# Design review of a minibinder against a Spirochaetia protein

The target was a putative nucleic acid-binding protein from Spirochaetia, possibly a single domain of it. Its binding site was a largely helical surface, with a hydrophobic patch bordered by loops and charged side chains.

Target sequence: MKNIYLLDTCVISEVTKPEPDESLITNLEFHHGSCAISSITWFELLKGVGILPEGKRKENLMSFLMDYVQPSFEIIPFDTSAAHINADIVSKLLAIGKPTPILDTQIASIAIANNMILVTQNTKDFEIFAENCSLMLENWGKN

Starting 65-residue minibinder: QEDEEDEEEERILRQARSLLVILKLNMRRAGRSPEDVFAFAVNFFRDNYGDEEEIEIFKRALREL

Predicted complex (target, then binder):
């Protein structure tokens, strides 16, 4: 089965929150077999845990990532195809005076290169790519 | 008082459901038993959120899911 959805960092993080967005969790439960994460998202998750103070919380979150998140999702690399897309996006947006954050552009490039829908609760951060570069976006949270 | 306890129990049920969405993925392929998932979830919740009363509510929620 081919992956349809590329999940952003906030979607994975939501799972562990005290008051998780029920719409997002329901969508994740329904679509999980068609979901992947980017290597950029994997980096952000690992960094978020890695900067925590040493202790049981850090250990449990690292185990959650390594033992449950990593084996549950394909991790899509920033490869040559994504790099070509990334260069095109940057060139196009610079030409119209709209520079973009590096990591967000890489995430968008991975999604576009693999024909995936980026799922994020922060759609405003990615609208520039949807409007100008054919990025497909969804927000699984409550409207 | 009773309404506040019901709301707390529902919140904990939602936390349990949310965590299980990921913990149960690829369980058989990864060689994890339901007992392994239960133990991890309880320890995860205990370390991050709970006093003992909340932990017992959480355990009941896990058994129902």
């Amino acid at each position: 089965m081919k992956n349809i959805y590329l999940l952003d960092t906030c979607v994975i993080s939501e799972v562990t929150k005290p008051e998780p967005d029920e719409s997002l969790i329901t969508n994740l439960e329904f679509h999980h077999g068609s979901c992947a994460i980017s290597s950029i998202t994997w980096f952000e998750l690992l960094k978020g845990v890695g900067i925590l103070p040493e202790g049981k919380r850090k250990e449990n979150l690292m185990s959650f990532l390594m033992d449950y998140v990593q084996p549950s999702f394909e991790i899509i690399p920033f490869d040559t195809s994504a790099a070509h897309i990334n260069a095109d996006i940057v060139s196009k947006l610079l030409a119209i005076g709209k520079p973009t954050p590096i990591l967000d552009t890489q995430i968008a490039s991975i999604a576009i290169a693999n024909n995936m829908i980026l799922v994020t609760q922060n759609t405003k951060d990615f609208e520039i790519f949807a409007e100008n570069c054919s990025l497909m976006l969804e927000n699984w949270g409550k409207n | 008082q009773e309404d506040e306890e019901d709301e707390e129990e529902e919140r904990i049920l939602r936390q349990a459901r949310s965590l299980l969405v990921i913990l149960k993925l690829n369980m058989r392929r990864a060689g994890r038993s339901p007992e392994d998932v239960f133990a991890f979830a309880v320890n995860f919740f205990r370390d991050n959120y709970g006093d003992e009363e909340e932990i017992e509510i959480f355990k009941r929620a896990l058994r129902e899911l």

The patch included target Val15, Leu28, Phe64, Tyr68, Val69 and Phe73. Each candidate was compared with the parent sequence, meaning the best design up to that point. All structures and outcomes were computed predictions, not laboratory results.

## Arginine 17 to serine, phenylalanine 40 to isoleucine

Arg17, in the binder's first helix, hydrogen-bonded to target Thr26 and formed a salt bridge with Glu29. Phe40, in its second helix, rested against target Ser63, Phe64 and Tyr68. Carrying both substitutions, the binder was predicted to be severely impaired in binding, and no reliable pose emerged. Losing the charge pair, the aromatic ring or both could have been responsible.

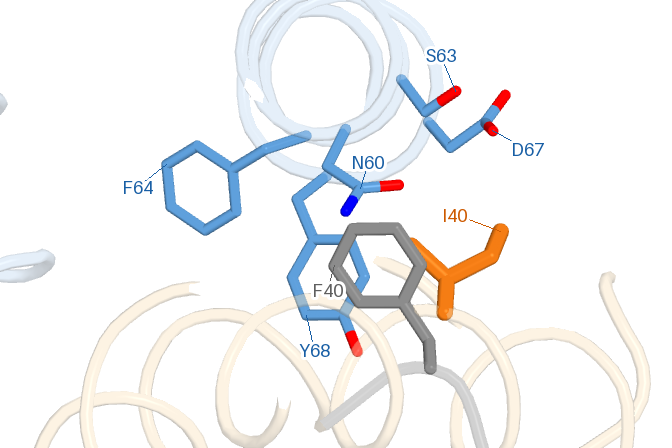
Phenylalanine 40 (gray) to isoleucine (orange), with target residues in blue, including Ser63, Phe64 and Tyr68. These views use one predicted model apiece and draw its polar contacts as dashes; the description keeps to bonds found in a majority of the models.

## Arginine 11 to valine, arginine 17 to histidine

On the first helix, Arg11 touched target Glu19, while binder Arg17 engaged target Thr26 and Glu29. Versus the parent sequence, this variant was predicted to be much the weaker binder. It could not be placed with confidence. The acidic edge of the site may have favored long, positive side chains, although neither substitution was tested alone.

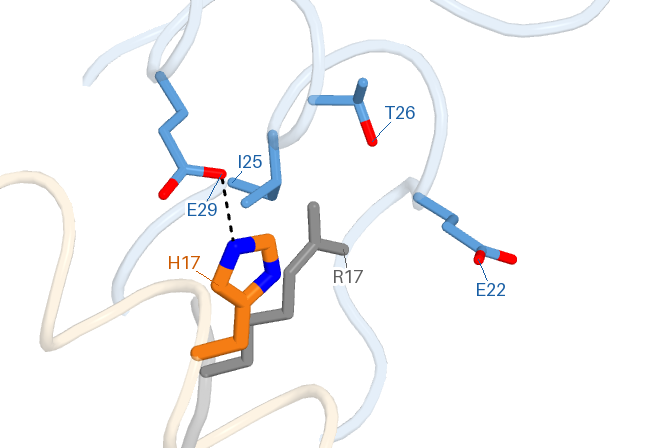
Arginine 17 to histidine, near target Glu22, Thr26 and Glu29.

## Serine 18 to aspartate

Binder Ser18 hydrogen-bonded to the backbone of target Val15 and nestled against Pro20 and Ile25. In the aspartate variant, the modelled association was far weaker than in the parent sequence, with no dependable pose. Aspartate probably fitted poorly because it is larger, charged and unable to donate serine's hydrogen bond.

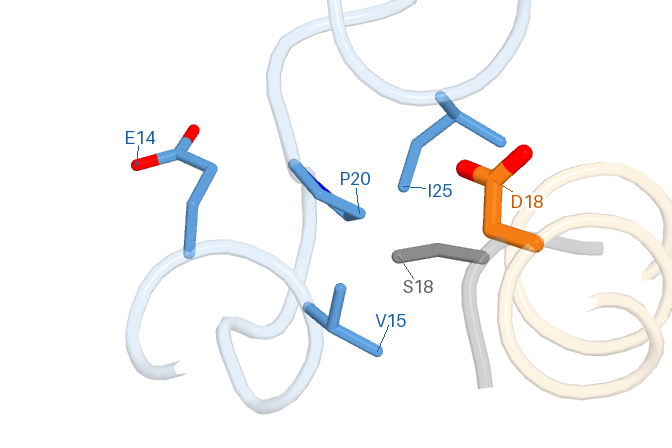
Serine 18 to aspartate, beside target Glu14, Val15, Pro20 and Ile25.

## Tyrosine 49 to serine

Tyr49, in the binder's second helix, had no consistent target contact at this stage. With serine there, predicted binding was impaired. Elsewhere, binder Asn26 gained contacts with target Asp67 and Tyr68, and binder Ile22 lost target Leu28. These shifts did not clearly explain the decline.

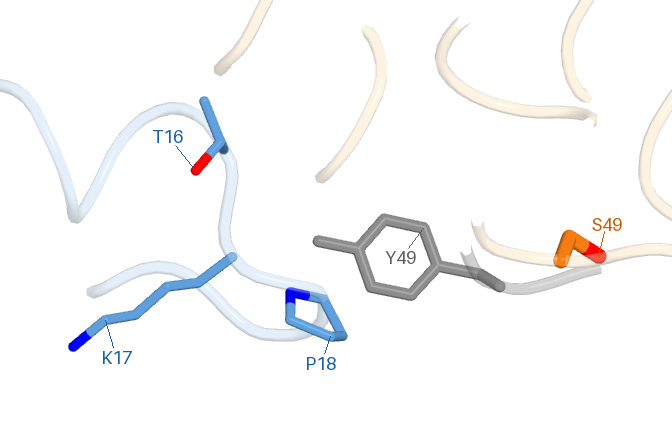
Tyrosine 49 to serine, with target Thr16, Lys17 and Pro18.

## Arginine 14 to leucine, aspartate 47 to glutamate

Arg14, on the first helix, formed a salt bridge with target Glu22, and Asp47, on the second, grazed target Lys56. Versus the parent sequence, this candidate was predicted to be the stronger binder, and both substitutions were carried forward.

Leu14 lay against target Pro20 and Glu22, and Glu47 against target Lys56. Binder Arg17 took over the salt bridge to target Glu22. Added nonpolar packing and glutamate's longer reach were both plausible causes, and their effects could not be separated.

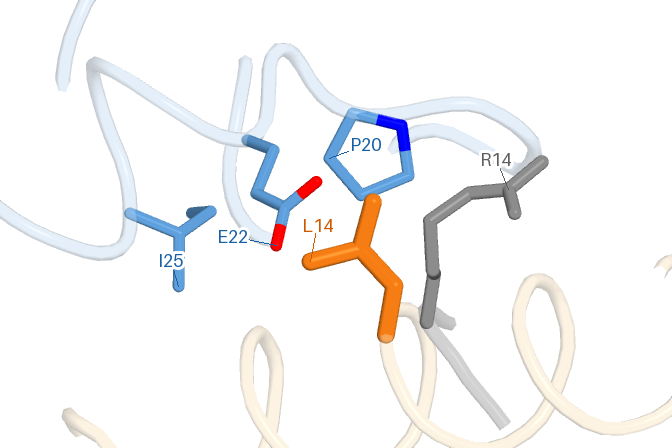
Arginine 14 to leucine, beside target Pro20, Glu22 and Ile25.

## Glutamine 15 to phenylalanine, arginine 32 to valine

Binder Gln15 hydrogen-bonded to the backbone of target Pro18. Arg32, in the binder's loop, held target Asp67 through a salt bridge and a backbone hydrogen bond, and touched Tyr68. In this variant, computed binding was about as strong as in the parent sequence, which was retained. Phe15 spread over target Thr16, Lys17 and Pro18, while Val32 only brushed target Tyr68. New packing may have offset the lost polar contacts.

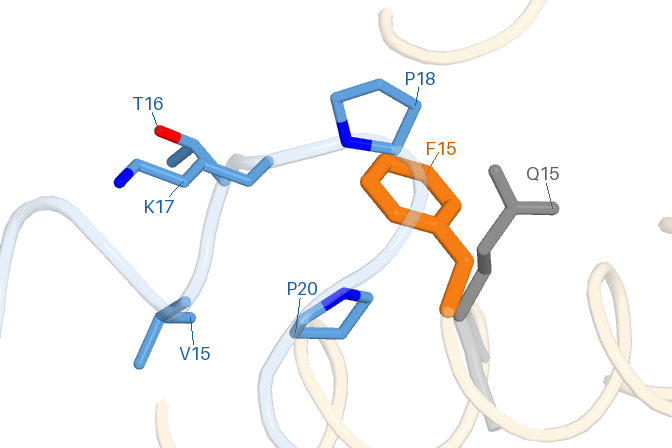
Glutamine 15 to phenylalanine, near target Thr16, Lys17 and Pro18.

## Phenylalanine 40 to asparagine

The ring of binder Phe40 covered target Ser63, Phe64 and Tyr68. Carrying asparagine instead, the binder was expected to bind far more weakly. No convincing pose was found. A small polar amide was probably a poor partner for the two target rings.

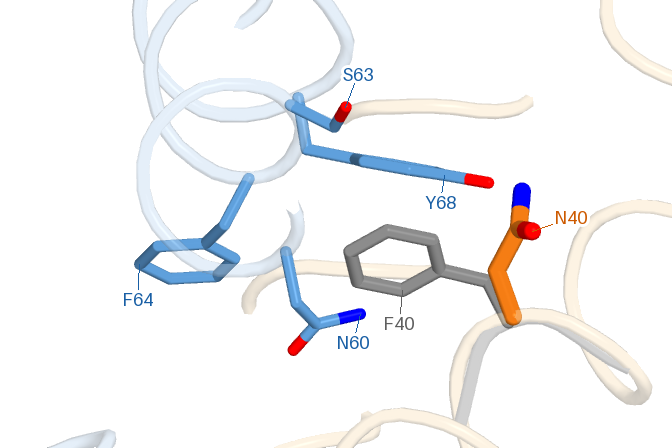
Phenylalanine 40 to asparagine, overlaid on the earlier design's pose near target Ser63, Phe64 and Tyr68.

## Asparagine 26 to phenylalanine, aspartate 36 to isoleucine

Asn26, on the first helix, hydrogen-bonded to the backbone of target Pro71, and Asp36, on the second, scarcely reached target Tyr68. Against the parent sequence, this candidate was modelled as a much weaker binder, and its placement was uncertain. Crowding by the new ring was a possible cause, but the isoleucine could have contributed.

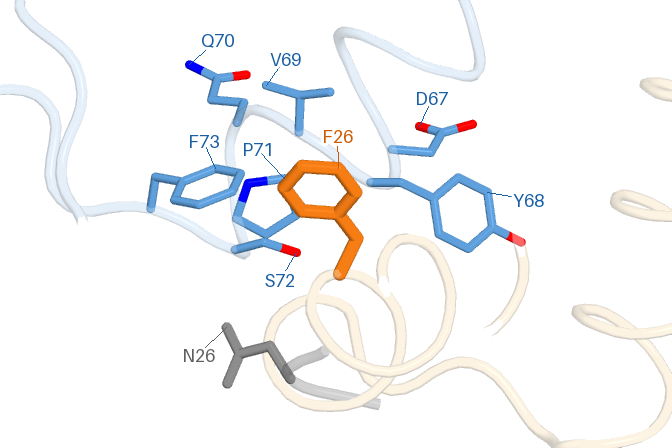
Asparagine 26 to phenylalanine, overlaid on the earlier design's pose near target Tyr68, Pro71 and Ser72.

## Asparagine 48 to leucine, tyrosine 49 to leucine

Binder Asn48 hydrogen-bonded to target Arg57 and Asn60. In this parent sequence, binder Tyr49 also made hydrogen bonds, to the backbone of target Thr16 and Lys17. In the double leucine variant, the predicted association was weaker. Leu48 still touched target Arg57 and Leu61, and Leu49 target Lys17 and Pro18. The loss of hydrogen bonds at either or both positions likely mattered.

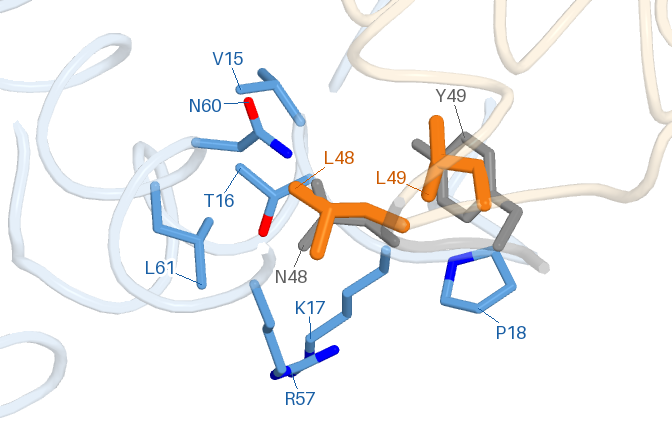
Asparagine 48 and tyrosine 49 to leucine, with target Thr16, Lys17, Pro18, Arg57, Asn60 and Leu61.

## Asparagine 26 to alanine

Binder Asn26 leaned on target Pro71 and hydrogen-bonded to its backbone. Carrying alanine, the binder was improved in predicted binding, and this candidate became the parent sequence.

Ala26 sat against target Tyr68, and its backbone hydrogen-bonded to target Ser72. Binder Ile22 and Arg29 also gained hydrogen bonds with that serine. A small, helix-favoring residue probably let the first helix seat better, consistent with the poor showing of the candidate bearing phenylalanine here.

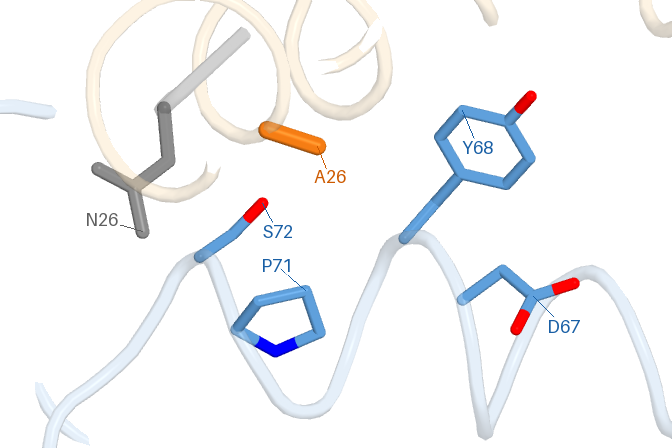
Asparagine 26 to alanine, beside target Asp67, Tyr68, Pro71 and Ser72.

## Phenylalanine 40 to leucine

Binder Phe40 still contacted target Ser63, Phe64 and Tyr68. Versus the parent sequence, the leucine variant was predicted to be the weaker binder. Leu40 kept both aromatic partners but exchanged target Ser63 for Asn60. The penalty was milder than asparagine's had been, suggesting that hydrophobicity helped and a flat ring fitted best.

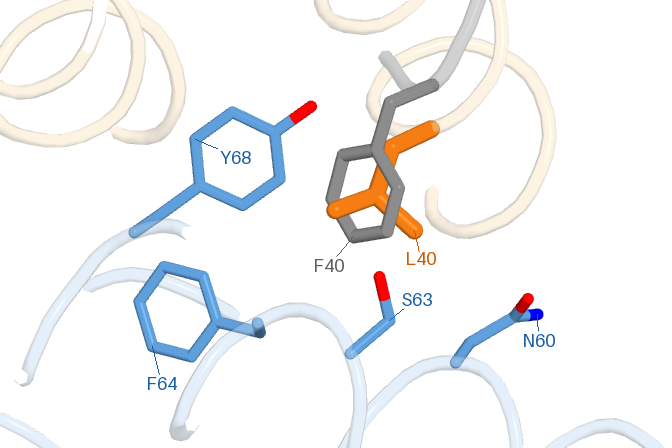
Phenylalanine 40 to leucine, with target Asn60, Ser63, Phe64 and Tyr68.

## Serine 18 to glycine, leucine 25 to alanine

On the first helix, Ser18 hydrogen-bonded to target Val15, and binder Leu25 met target His32, Ser72 and Phe73. With both shortened, computed binding was weaker than in the parent sequence. Gly18 only skimmed target Val15 and Ile25, and Ala25 retained target Ser72 alone. Lost contacts at either position, or glycine's tendency to loosen helices, could have accounted for this.

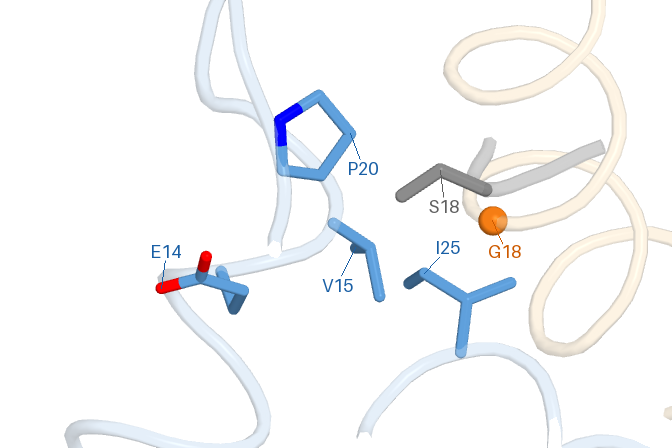
Serine 18 to glycine, near target Val15, Pro20 and Ile25.

## Leucine 25 to arginine

Binder Leu25 lay among target His32, Ser72 and Phe73. With arginine there, predicted binding was essentially unchanged, and leucine was kept. Arg25 still touched target Ser72 and Phe73 and hydrogen-bonded to the target backbone at His32, Cys35 and Ser72. The cost of stripping water from its charge may have cancelled that gain.

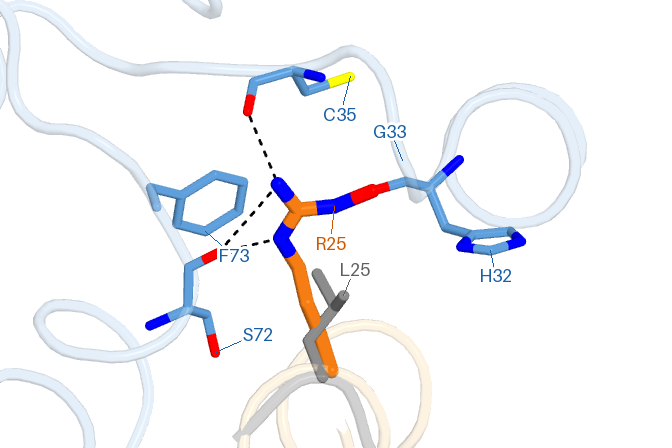
Leucine 25 to arginine, beside target His32, Cys35, Ser72 and Phe73.

## Asparagine 43 to arginine

Asn43, on the binder's second helix, hydrogen-bonded to target Asn60. Versus the parent sequence, the arginine variant was modelled as an about equally good binder and was not adopted. Arg43 bonded to the same partner, so its length and charge apparently added little.

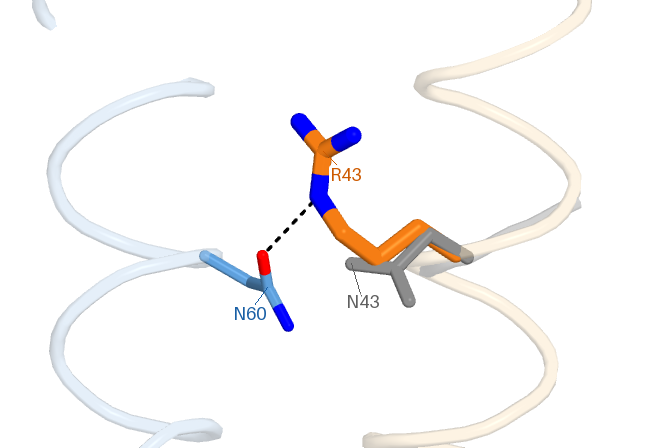
Asparagine 43 to arginine, with target Asn60.

## Valine 37 to alanine

Val37, also on the second helix, made marginal contact with target Tyr68. In the alanine variant, expected binding was about as strong as in the parent sequence, which stayed in place. Ala37 touched that tyrosine and hydrogen-bonded to it through the binder backbone, seemingly too small a gain to matter.

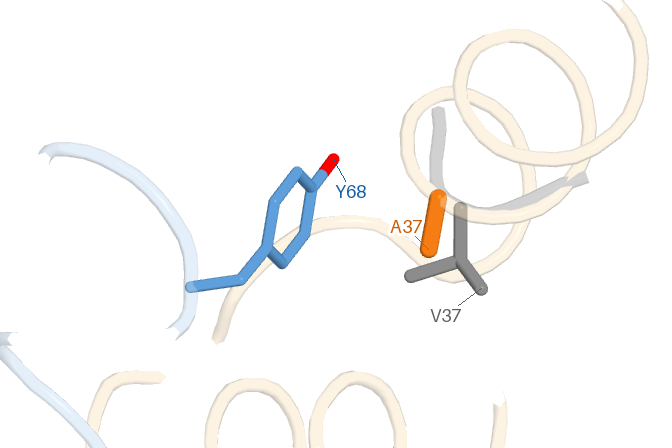
Valine 37 to alanine, beside target Tyr68.

## Aspartate 36 to arginine

Binder Asp36 lay just within reach of target Tyr68. Carrying arginine, the binder was about unchanged in predicted binding, and the substitution was dropped. Arg36 was equally peripheral, which probably explained why reversing the charge was tolerated.

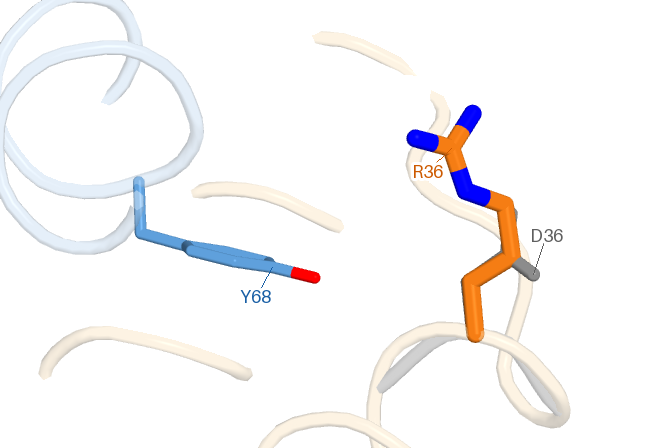
Aspartate 36 to arginine, near target Tyr68.

## The resulting design and the target's preferences

The best design combined arginine 14 to leucine, asparagine 26 to alanine and aspartate 47 to glutamate. It was predicted to bind better than the start, with a confidently modelled interface.

Final sequence: QEDEEDEEEERILLQARSLLVILKLAMRRAGRSPEDVFAFAVNFFRENYGDEEEIEIFKRALREL

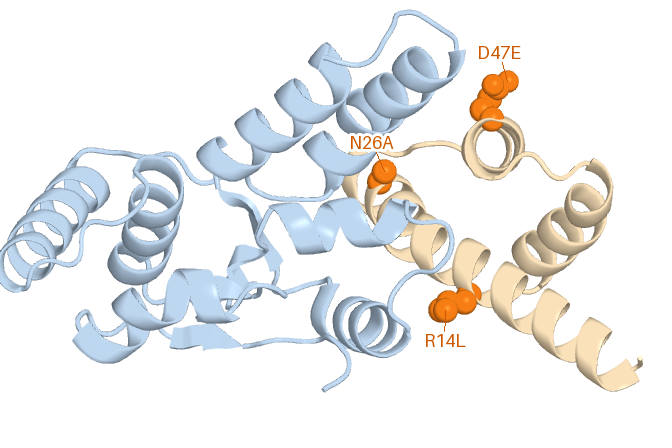
The final complex, with the target pale blue, the binder pale orange and the side chains that differ from the start as orange spheres.

The predictions favored a binder that covered the target's hydrophobic patch with an aromatic ring at position 40, alongside Val21, Ile22 and Leu23, which were never varied. They preferred a small alanine at binder position 26, serine's hydroxyl at 18 and a substantial side chain, leucine or arginine, at 25. Paired substitutions gave less direct support to binder Arg17 facing the acidic edge, Leu14 together with Glu47, and hydrogen-bonding side chains at 48 and 49. Binder positions 36, 37 and 43 tolerated the replacements tried.

The predictions most clearly disfavored aspartate at binder position 18, loss of the ring at 40 and serine in place of Tyr49. Removing Arg17 or adding bulk at 26 also looked risky, although each was seen only alongside another substitution.